# Shaping a nanobody against a STAS/SEC14 domain protein

The target, a STAS/SEC14 domain-containing protein from Motiliproteus: MLMKLEQSSTGILGFLASGRLTDNDYKNFLIPAVKTAIDESGQVRLLFQLDGFRGWDIQAAWDDLIFGMEINRNVEKIAIVGDSRWEHWVARLVKALTHGEARHFSLDHVDDAWDWLED

The starting nanobody: QVQLQESGGGLVQAGGSLRLTCALSERNSGLVELGWFRQPPGKEREFVASLLVRSGSTHYTDSVKGRFTISRDNAENTLYLQMNSLKTEDTAVYYCAAWRLFGNLETDEFDYWGQGTQVTVSS

Backbone model:
């Protein structure tokens, strides 16, 4: 499940991710929200706060969407807020990017994540 | 699932060359990094070389720099390791490996591994 966070602002989108992300969450919620923000601001910065997050239902479709989508061209910063397990996944994400940055923050440092996105 | 199959190993004299090939079962991908590892006789598996899929950046362990070249053919979905100026210490089983961005969260650094191909360098 994905939910947009109220702390979101122009060019900075926050999401709460819980349980498993479905194909529907990605295609019909996340992608349209990011595309709308890119259309409005040109570049975007994203925060994902993970709460009881268990991963993805359909991995191969997500791979094609991510590499074919705007994330490599129009996303400046990605903050992942979650437990230490997510540090390894963020390292993969950093290696996938040709533009922009990604960082991991622990759940008790959510404010640091928002501050970093505002720099 | 990504399946990996190495080939091109064999017996070669020191100073010789070999080219290893790794066929990947999946052409289109969320693959982030492709790599070669090796396991010398009686030793732990060790890193040899890697290639970042998106940027094309390559990385090598110090002992193979200038002698080995990692590359890939996107159209054939194939990873290569060109090994020149081979030394007896290059003798090992060579493995190709891959990461996916949305792969398993509970695995080691690489998600998928081949079965390996033997390279033996004689003096």
């Amino acid at each position: 499940m994905l939910m947009k966070l109220e702390q979101s602002s122009t060019g900075i989108l926050g999401f709460l991710a819980s349980g498993r992300l479905t194909d529907n969450d990605y295609k019909n919620f996340l992608i349209p929200a990011v595309k709308t923000a890119i259309d409005e601001s040109g570049q975007v910065r994203l925060l994902f706060q993970l709460d009881g997050f268990r991963g993805w239902d359909i991995q191969a479709a997500w791979d094609d969407l991510i590499f074919g989508m705007e994330i490599n061209r129009n996303v400046e910063k990605i903050a992942i807020v979650g437990d230490s397990r997510w540090e390894h996944w963020v390292a993969r994400l950093v290696k996938a990017l040709t533009h922009g940055e990604a960082r991991h923050f622990s759940l008790d440092h959510v404010d640091d994540a928002w501050d970093w996105l505002e720099d | 699932q990504v399946q990996l199959q190495e080939s091109g190993g064999g017996l070669v004299q020191a100073g010789g060359s070999l080219r290893l090939t790794c066929a990947l079962s999946e052409r289109n991908s969320g693959l982030v990094e492709l790599g070669w590892f090796r396991q010398p006789p009686g030793k732990e598996r060790e890193f040899v070389a890697s290639l970042l899929v998106r940027s094309g950046s390559t990385h090598y362990t110090d002992s193979v720099k200038g002698r080995f070249t990692i590359s890939r053919d996107n159209a054939e979905n194939t990873l290569y390791l060109q090994m020149n100026s081979l030394k007896t210490e290059d003798t090992a089983v060579y493995y190709c490996a891959a990461w996916r961005l949305f792969g398993n969260l509970e695995t080691d650094e690489f998600d998928y591994w081949g079965q390996g191909t033997q390279v033996t360098v004689s003096s």

The site combines the target's helical residues W62, W86, W89, R92, L93, K95 and A96 with a loop carrying W56. The nanobody reaches it mainly through CDR3, with help from CDR1 and CDR2. Numbering runs sequentially along each chain, not by an antibody scheme.

All structures and outcomes here are model predictions, not measurements. Each design places substitutions in the nanobody and is compared with the baseline, the best design so far.

## The CDR3 tip and the neighbouring loops

Changing L to P at position 101 and F to E at position 102 is predicted to weaken binding greatly. The baseline's L101 lies against target W89, R92 and L93, and its F102 against W56, W62, I66 and W89. The variant has no reliable placement. Proline lacks a backbone NH and glutamate brings charge to a hydrophobic patch, so either could be responsible.

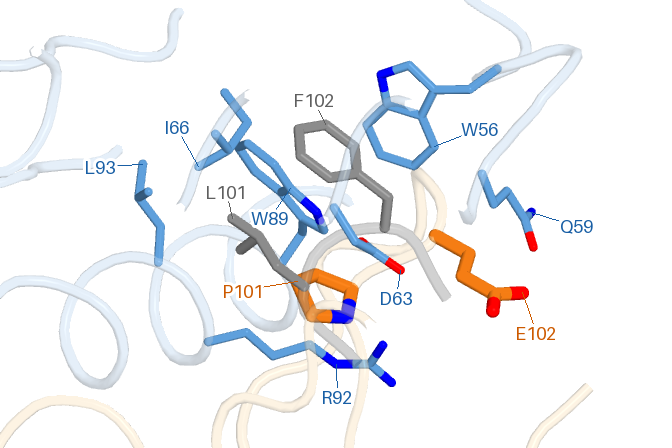
Substitutions L101P and F102E, laid onto the earlier pose near target W56, W89 and L93, with old side chains gray, new ones orange and target residues blue. These views use one predicted model apiece and draw its polar contacts as dashes; the text counts only contacts that most of the models share.

With R to F at position 54, predicted affinity is about the same. The arginine touches target F67 and A96 and hydrogen-bonds to the F67 backbone, whereas the ring meets G68, N72 and A96. One set of contacts seems to replace the other, and the baseline stays.

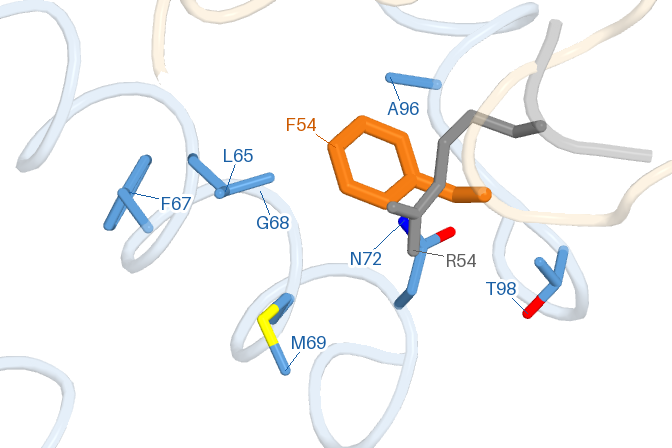
Substitution R54F near target F67, G68, N72 and A96.

R to L at position 100 makes the modelled interaction stronger. Leucine gives up a salt bridge with target D63 but keeps the backbone hydrogen bond to R92. Elsewhere, binder W99 reaches target K95 and binder D108 bonds to H88, while binder E33 loses its packing on K95. The salt bridge is apparently dispensable. This design becomes the baseline.

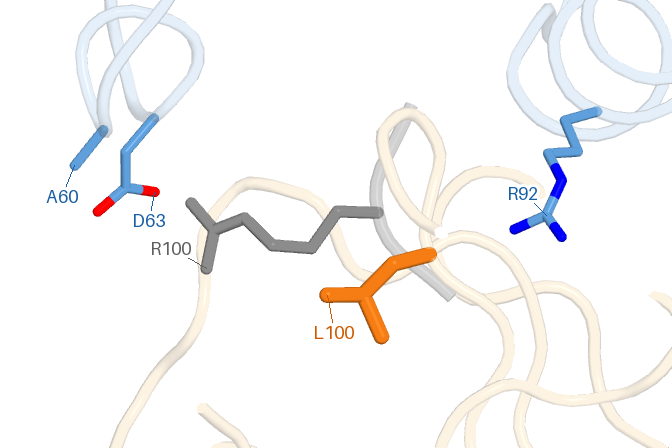
Substitution R100L near target A60, D63 and R92.

Pairing V to P at position 32 with R to K at position 54 brings a large predicted loss. Binder V32 rests on target K95 and A96, and binder R54 on A96, but the variant cannot be positioned with confidence. Proline may distort CDR1, although the two effects cannot be separated.

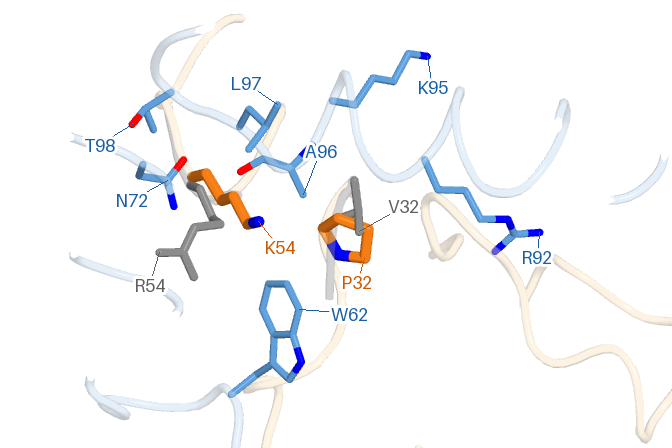
Substitutions V32P and R54K, laid onto the earlier pose near target K95 and A96.

## CDR3 along the target's tryptophans and R92

W to L at position 99, together with L to Y at position 105, is predicted to strengthen binding. The smaller residue at 99 keeps target R92 but leaves A91 and K95. The tyrosine retains W86 and W89, adds W56 and hydrogen-bonds to the backbone of the target's R54. A polar-tipped ring plausibly suits tryptophans beside accessible backbone, but the credit belongs to the pair. Both enter the baseline.

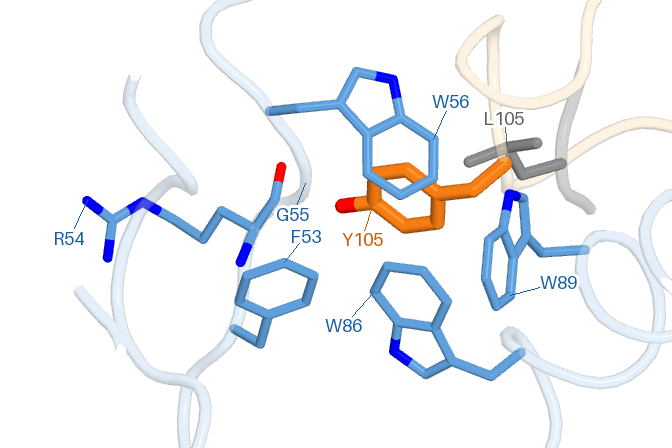
Substitution L105Y near target R54, W56, W86 and W89.

Predicted affinity is lower with L to Q at position 99, F to K at position 102 and D to E at position 111. Positions 99 and 111 keep their contacts with target R92. Binder F102, however, sits against W56, A61 and W62, while lysine only grazes Q59. That lost packing is the likeliest cause, though other contacts also disappear.

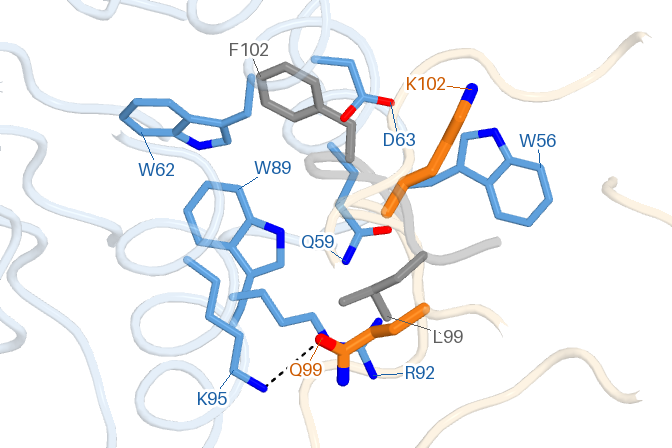
Substitutions F102K and L99Q near target W56, Q59, W62 and R92.

T to N at position 107 leaves the modelled interaction essentially unchanged. The baseline's backbone hydrogen bond to target R92 gives way to faint contact with H88 and R92, suggesting that this bond matters little. Threonine stays.

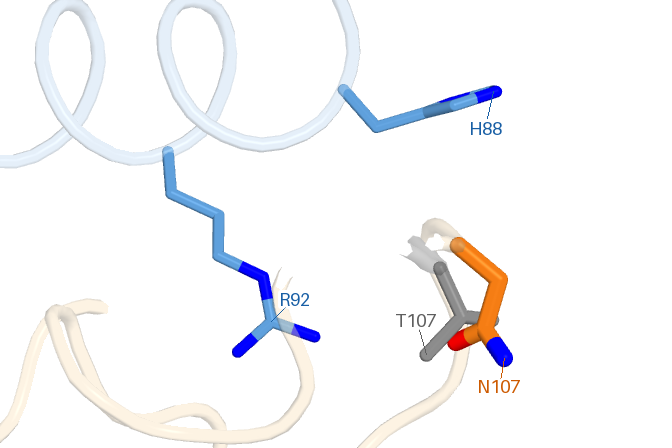
Substitution T107N near target H88 and R92.

V to I at position 32 with Y to P at position 105 also gives no clear predicted change. Isoleucine keeps target A96 and trades K95 for R92. Proline loses the hydrogen bond to the target's R54 but still meets W56, W86 and W89, so packing may count for more here than the hydroxyl. Neither is adopted.

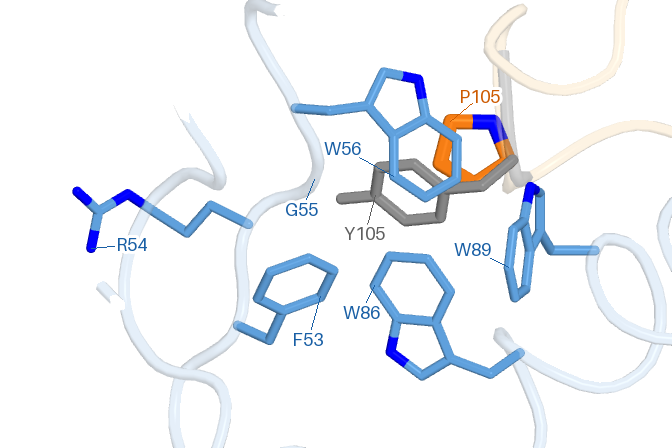
Substitution Y105P near target R54, W56, W86 and W89.

## Around target A96 and T98

With S to T at position 55, predicted affinity holds steady. Both residues only brush target T98, which probably leaves the extra methyl group little to do. The baseline keeps serine.

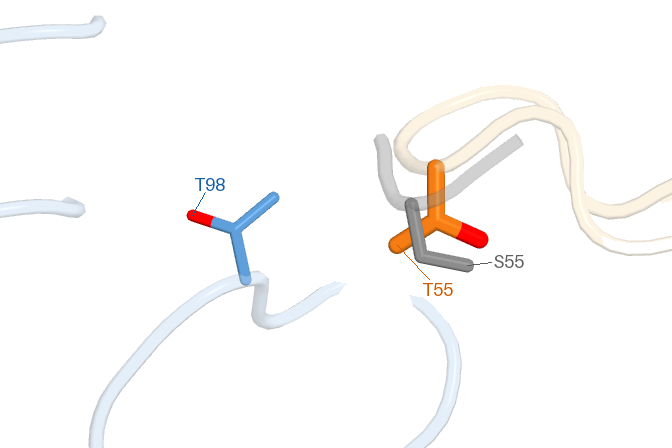
Substitution S55T near target T98.

The modelled interaction gets weaker with R to Y at position 54 and L to Y at position 101. Binder Y54 adds target F67 to its A96 contact. Binder Y101 adds W62 but loses the backbone hydrogen bond to W89. Binder V32 also leaves A96, and binder E106 loses its salt bridge with R85. The larger ring at 101 may displace the loop, though it is not tested alone.

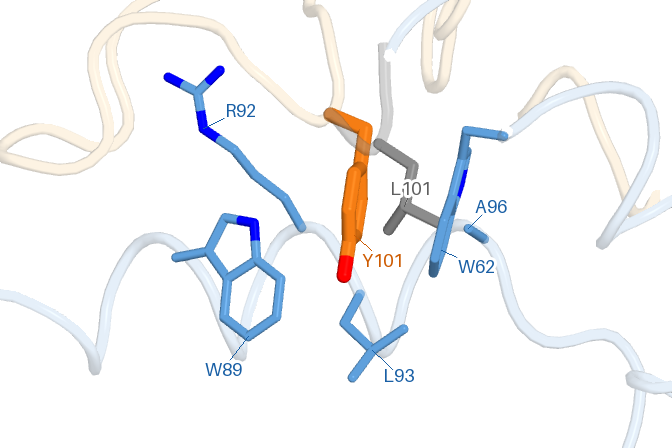
Substitution L101Y near target W62, W89, R92 and L93.

V to Q at position 32 is predicted to weaken binding sharply. Valine nestles against target K95 and A96, while the glutamine variant yields no dependable binding arrangement. Since isoleucine is tolerated in an earlier pair, this spot seems to need a compact, branched hydrophobic side chain.

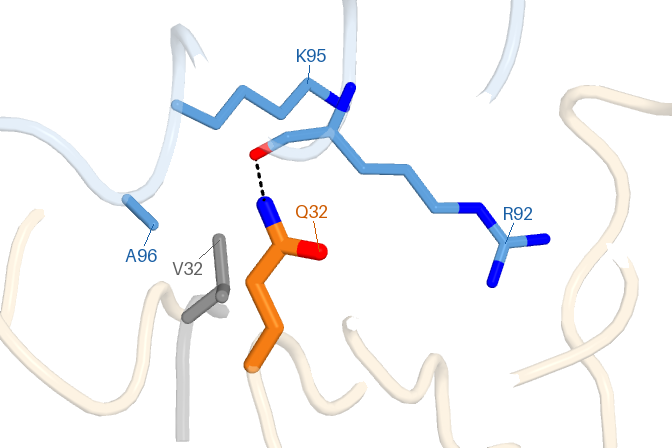
Substitution V32Q near target R92, K95 and A96.

## The CDR3 bend and the rim of the site

N to G at position 104 produces a predicted gain. Both residues hydrogen-bond to target R92 through their backbone, so the contacts do not explain it. Glycine may let the loop bend with less strain, and it joins the baseline.

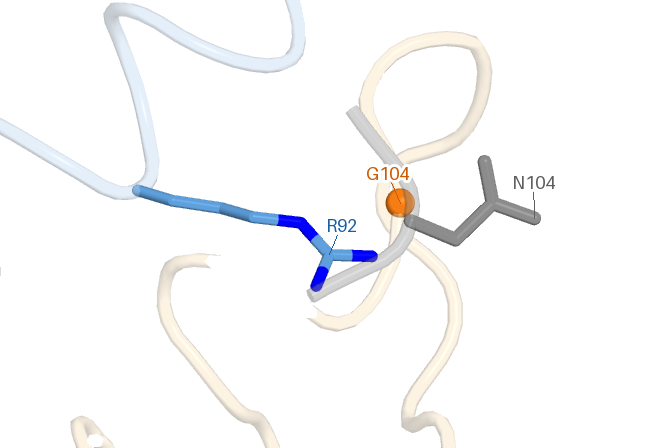
Substitution N104G near target R92.

Predicted affinity is higher with L to I at position 31, R to Y at position 54 and E to F at position 106. Position 31 still has no stable target contact, and 54 still touches A96. Phenylalanine gives up the salt bridge to target R85 but lies against both R85 and W86. Binder L101 and F102 gain W62, although a few other CDR3 contacts lapse. Broader hydrophobic coverage is a plausible reason, but no substitution is isolated. All three carry forward.

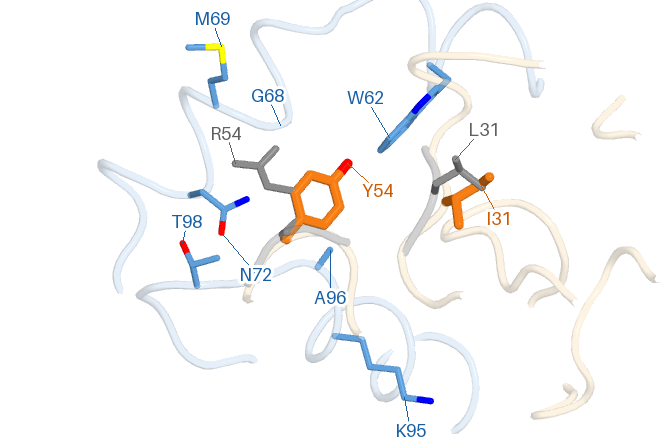
Substitutions R54Y and L31I, with target W62, N72, K95 and A96.

A large predicted loss follows N to D at position 28, Y to W at position 105 and F to I at position 106. Position 28, previously out of steady contact, now places a negative charge near target D63. Tryptophan still packs among the target's aromatics but lacks tyrosine's hydrogen bonds to W56 and W89. Isoleucine abandons R85 and W86, bonding to H88 through its backbone instead. Repulsion and poorer fit could both contribute.

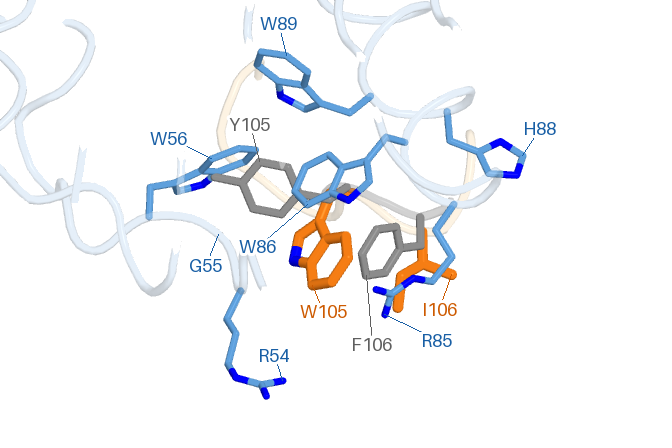
Substitutions Y105W and F106I near target W56, R85, W86 and W89.

N to A at position 28 plus S to R at position 55 makes little difference to predicted affinity. Alanine makes no lasting contact. Arginine reaches well beyond serine's light touch on target T98, hydrogen-bonding to the backbones of V94, L97 and G100. The cost of ordering and desolvating it may cancel that benefit. The baseline stands.

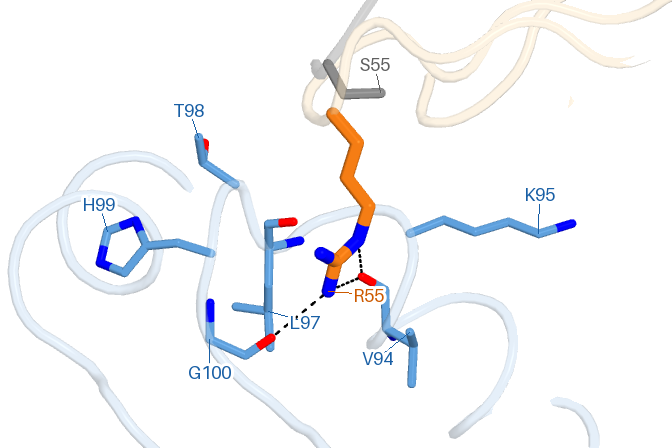
Substitution S55R near target V94, L97, T98 and G100.

## Facing target W62, R92 and K95

F to Y at position 102 makes the modelled interaction much weaker. Phenylalanine sits among target W56, W62 and W89, whereas tyrosine moves to Q59 and D63. The only chemical difference is a hydroxyl, which suggests that the tryptophan cluster cannot accommodate a polar tip here.

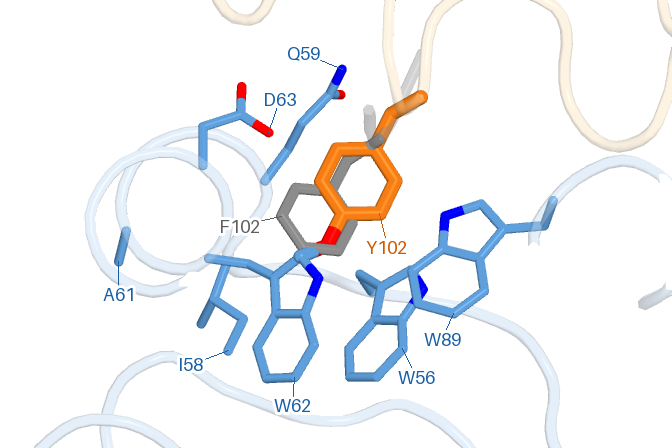
Substitution F102Y near target W56, Q59, W62, D63 and W89.

L to K at position 99 is predicted to weaken binding. Leucine leans on target R92 and K95. Lysine keeps R92 but brings its positive charge close to K95, and binder D108 loses hold of H88. Repulsion probably outweighs the few contacts gained elsewhere.

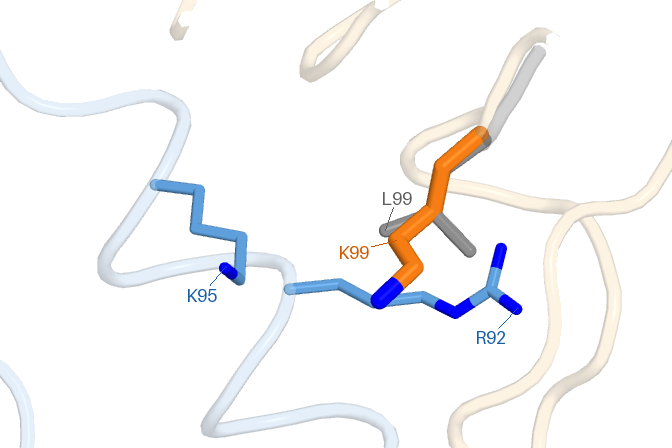
Substitution L99K near target R92 and K95.

With L to E at position 99, predicted affinity stays about level. Glutamate forms salt bridges with target R92 and K95, but these may only repay its desolvation and the lost packing on K95. Leucine remains.

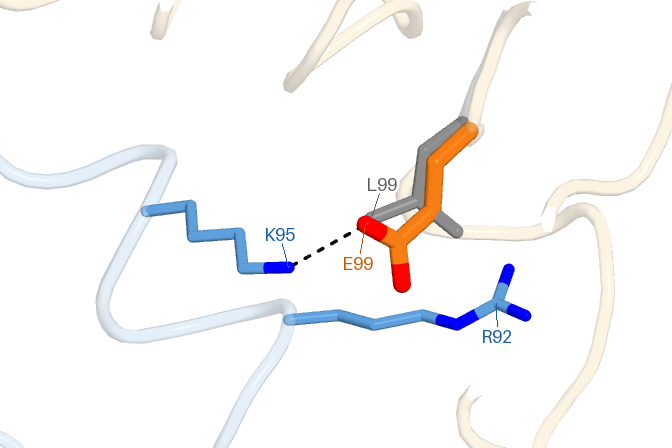
Substitution L99E near target R92 and K95.

## What this target wants

The best design carries I31, Y54, L99, L100, G104, Y105 and F106, and its predicted affinity is far higher than that of the start, with a confidently modelled interface.

Its sequence: QVQLQESGGGLVQAGGSLRLTCALSERNSGIVELGWFRQPPGKEREFVASLLVYSGSTHYTDSVKGRFTISRDNAENTLYLQMNSLKTEDTAVYYCAALLLFGGYFTDEFDYWGQGTQVTVSS

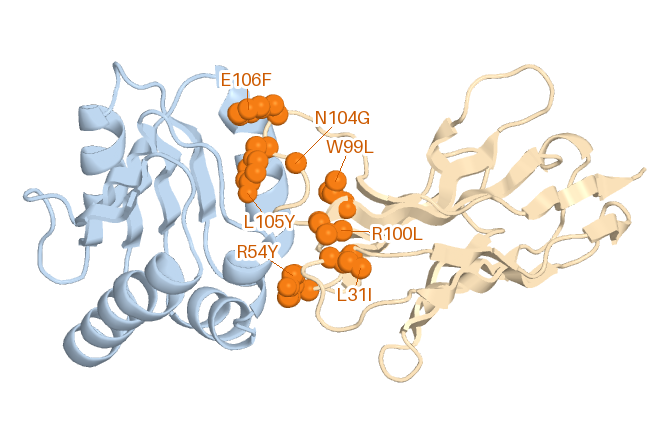
The whole final complex, with the target pale blue, the nanobody pale orange and side chains that differ from the start as orange spheres.

The predictions favor a hydrophobic CDR3 across the target's tryptophans: phenylalanine at 102 against W56, W62 and W89, with leucine at 101 beside it. Tyrosine at 105 and phenylalanine at 106 extend the coverage to W86, though both arrive with other substitutions. Leucine at 100 and glycine at 104 each give a predicted gain alone, and both bond to target R92 through their backbone. Near target K95 and A96, the models favor a small branched hydrophobe at 32, while 99 accepts leucine or glutamate. Binder E33 and D111 keep their salt bridges with K95 and R92, and positions 54, 55 and 107 appear more tolerant.

The predictions argue against polar or charged side chains at 102, glutamine at 32 and positive charge at 99. Proline at 32 or 101, tyrosine at 101 and aspartate at 28 are also suspect, although they appear only in combinations. Extra salt bridges or hydrogen bonds do not by themselves raise predicted affinity, so preserving the hydrophobic fit comes first.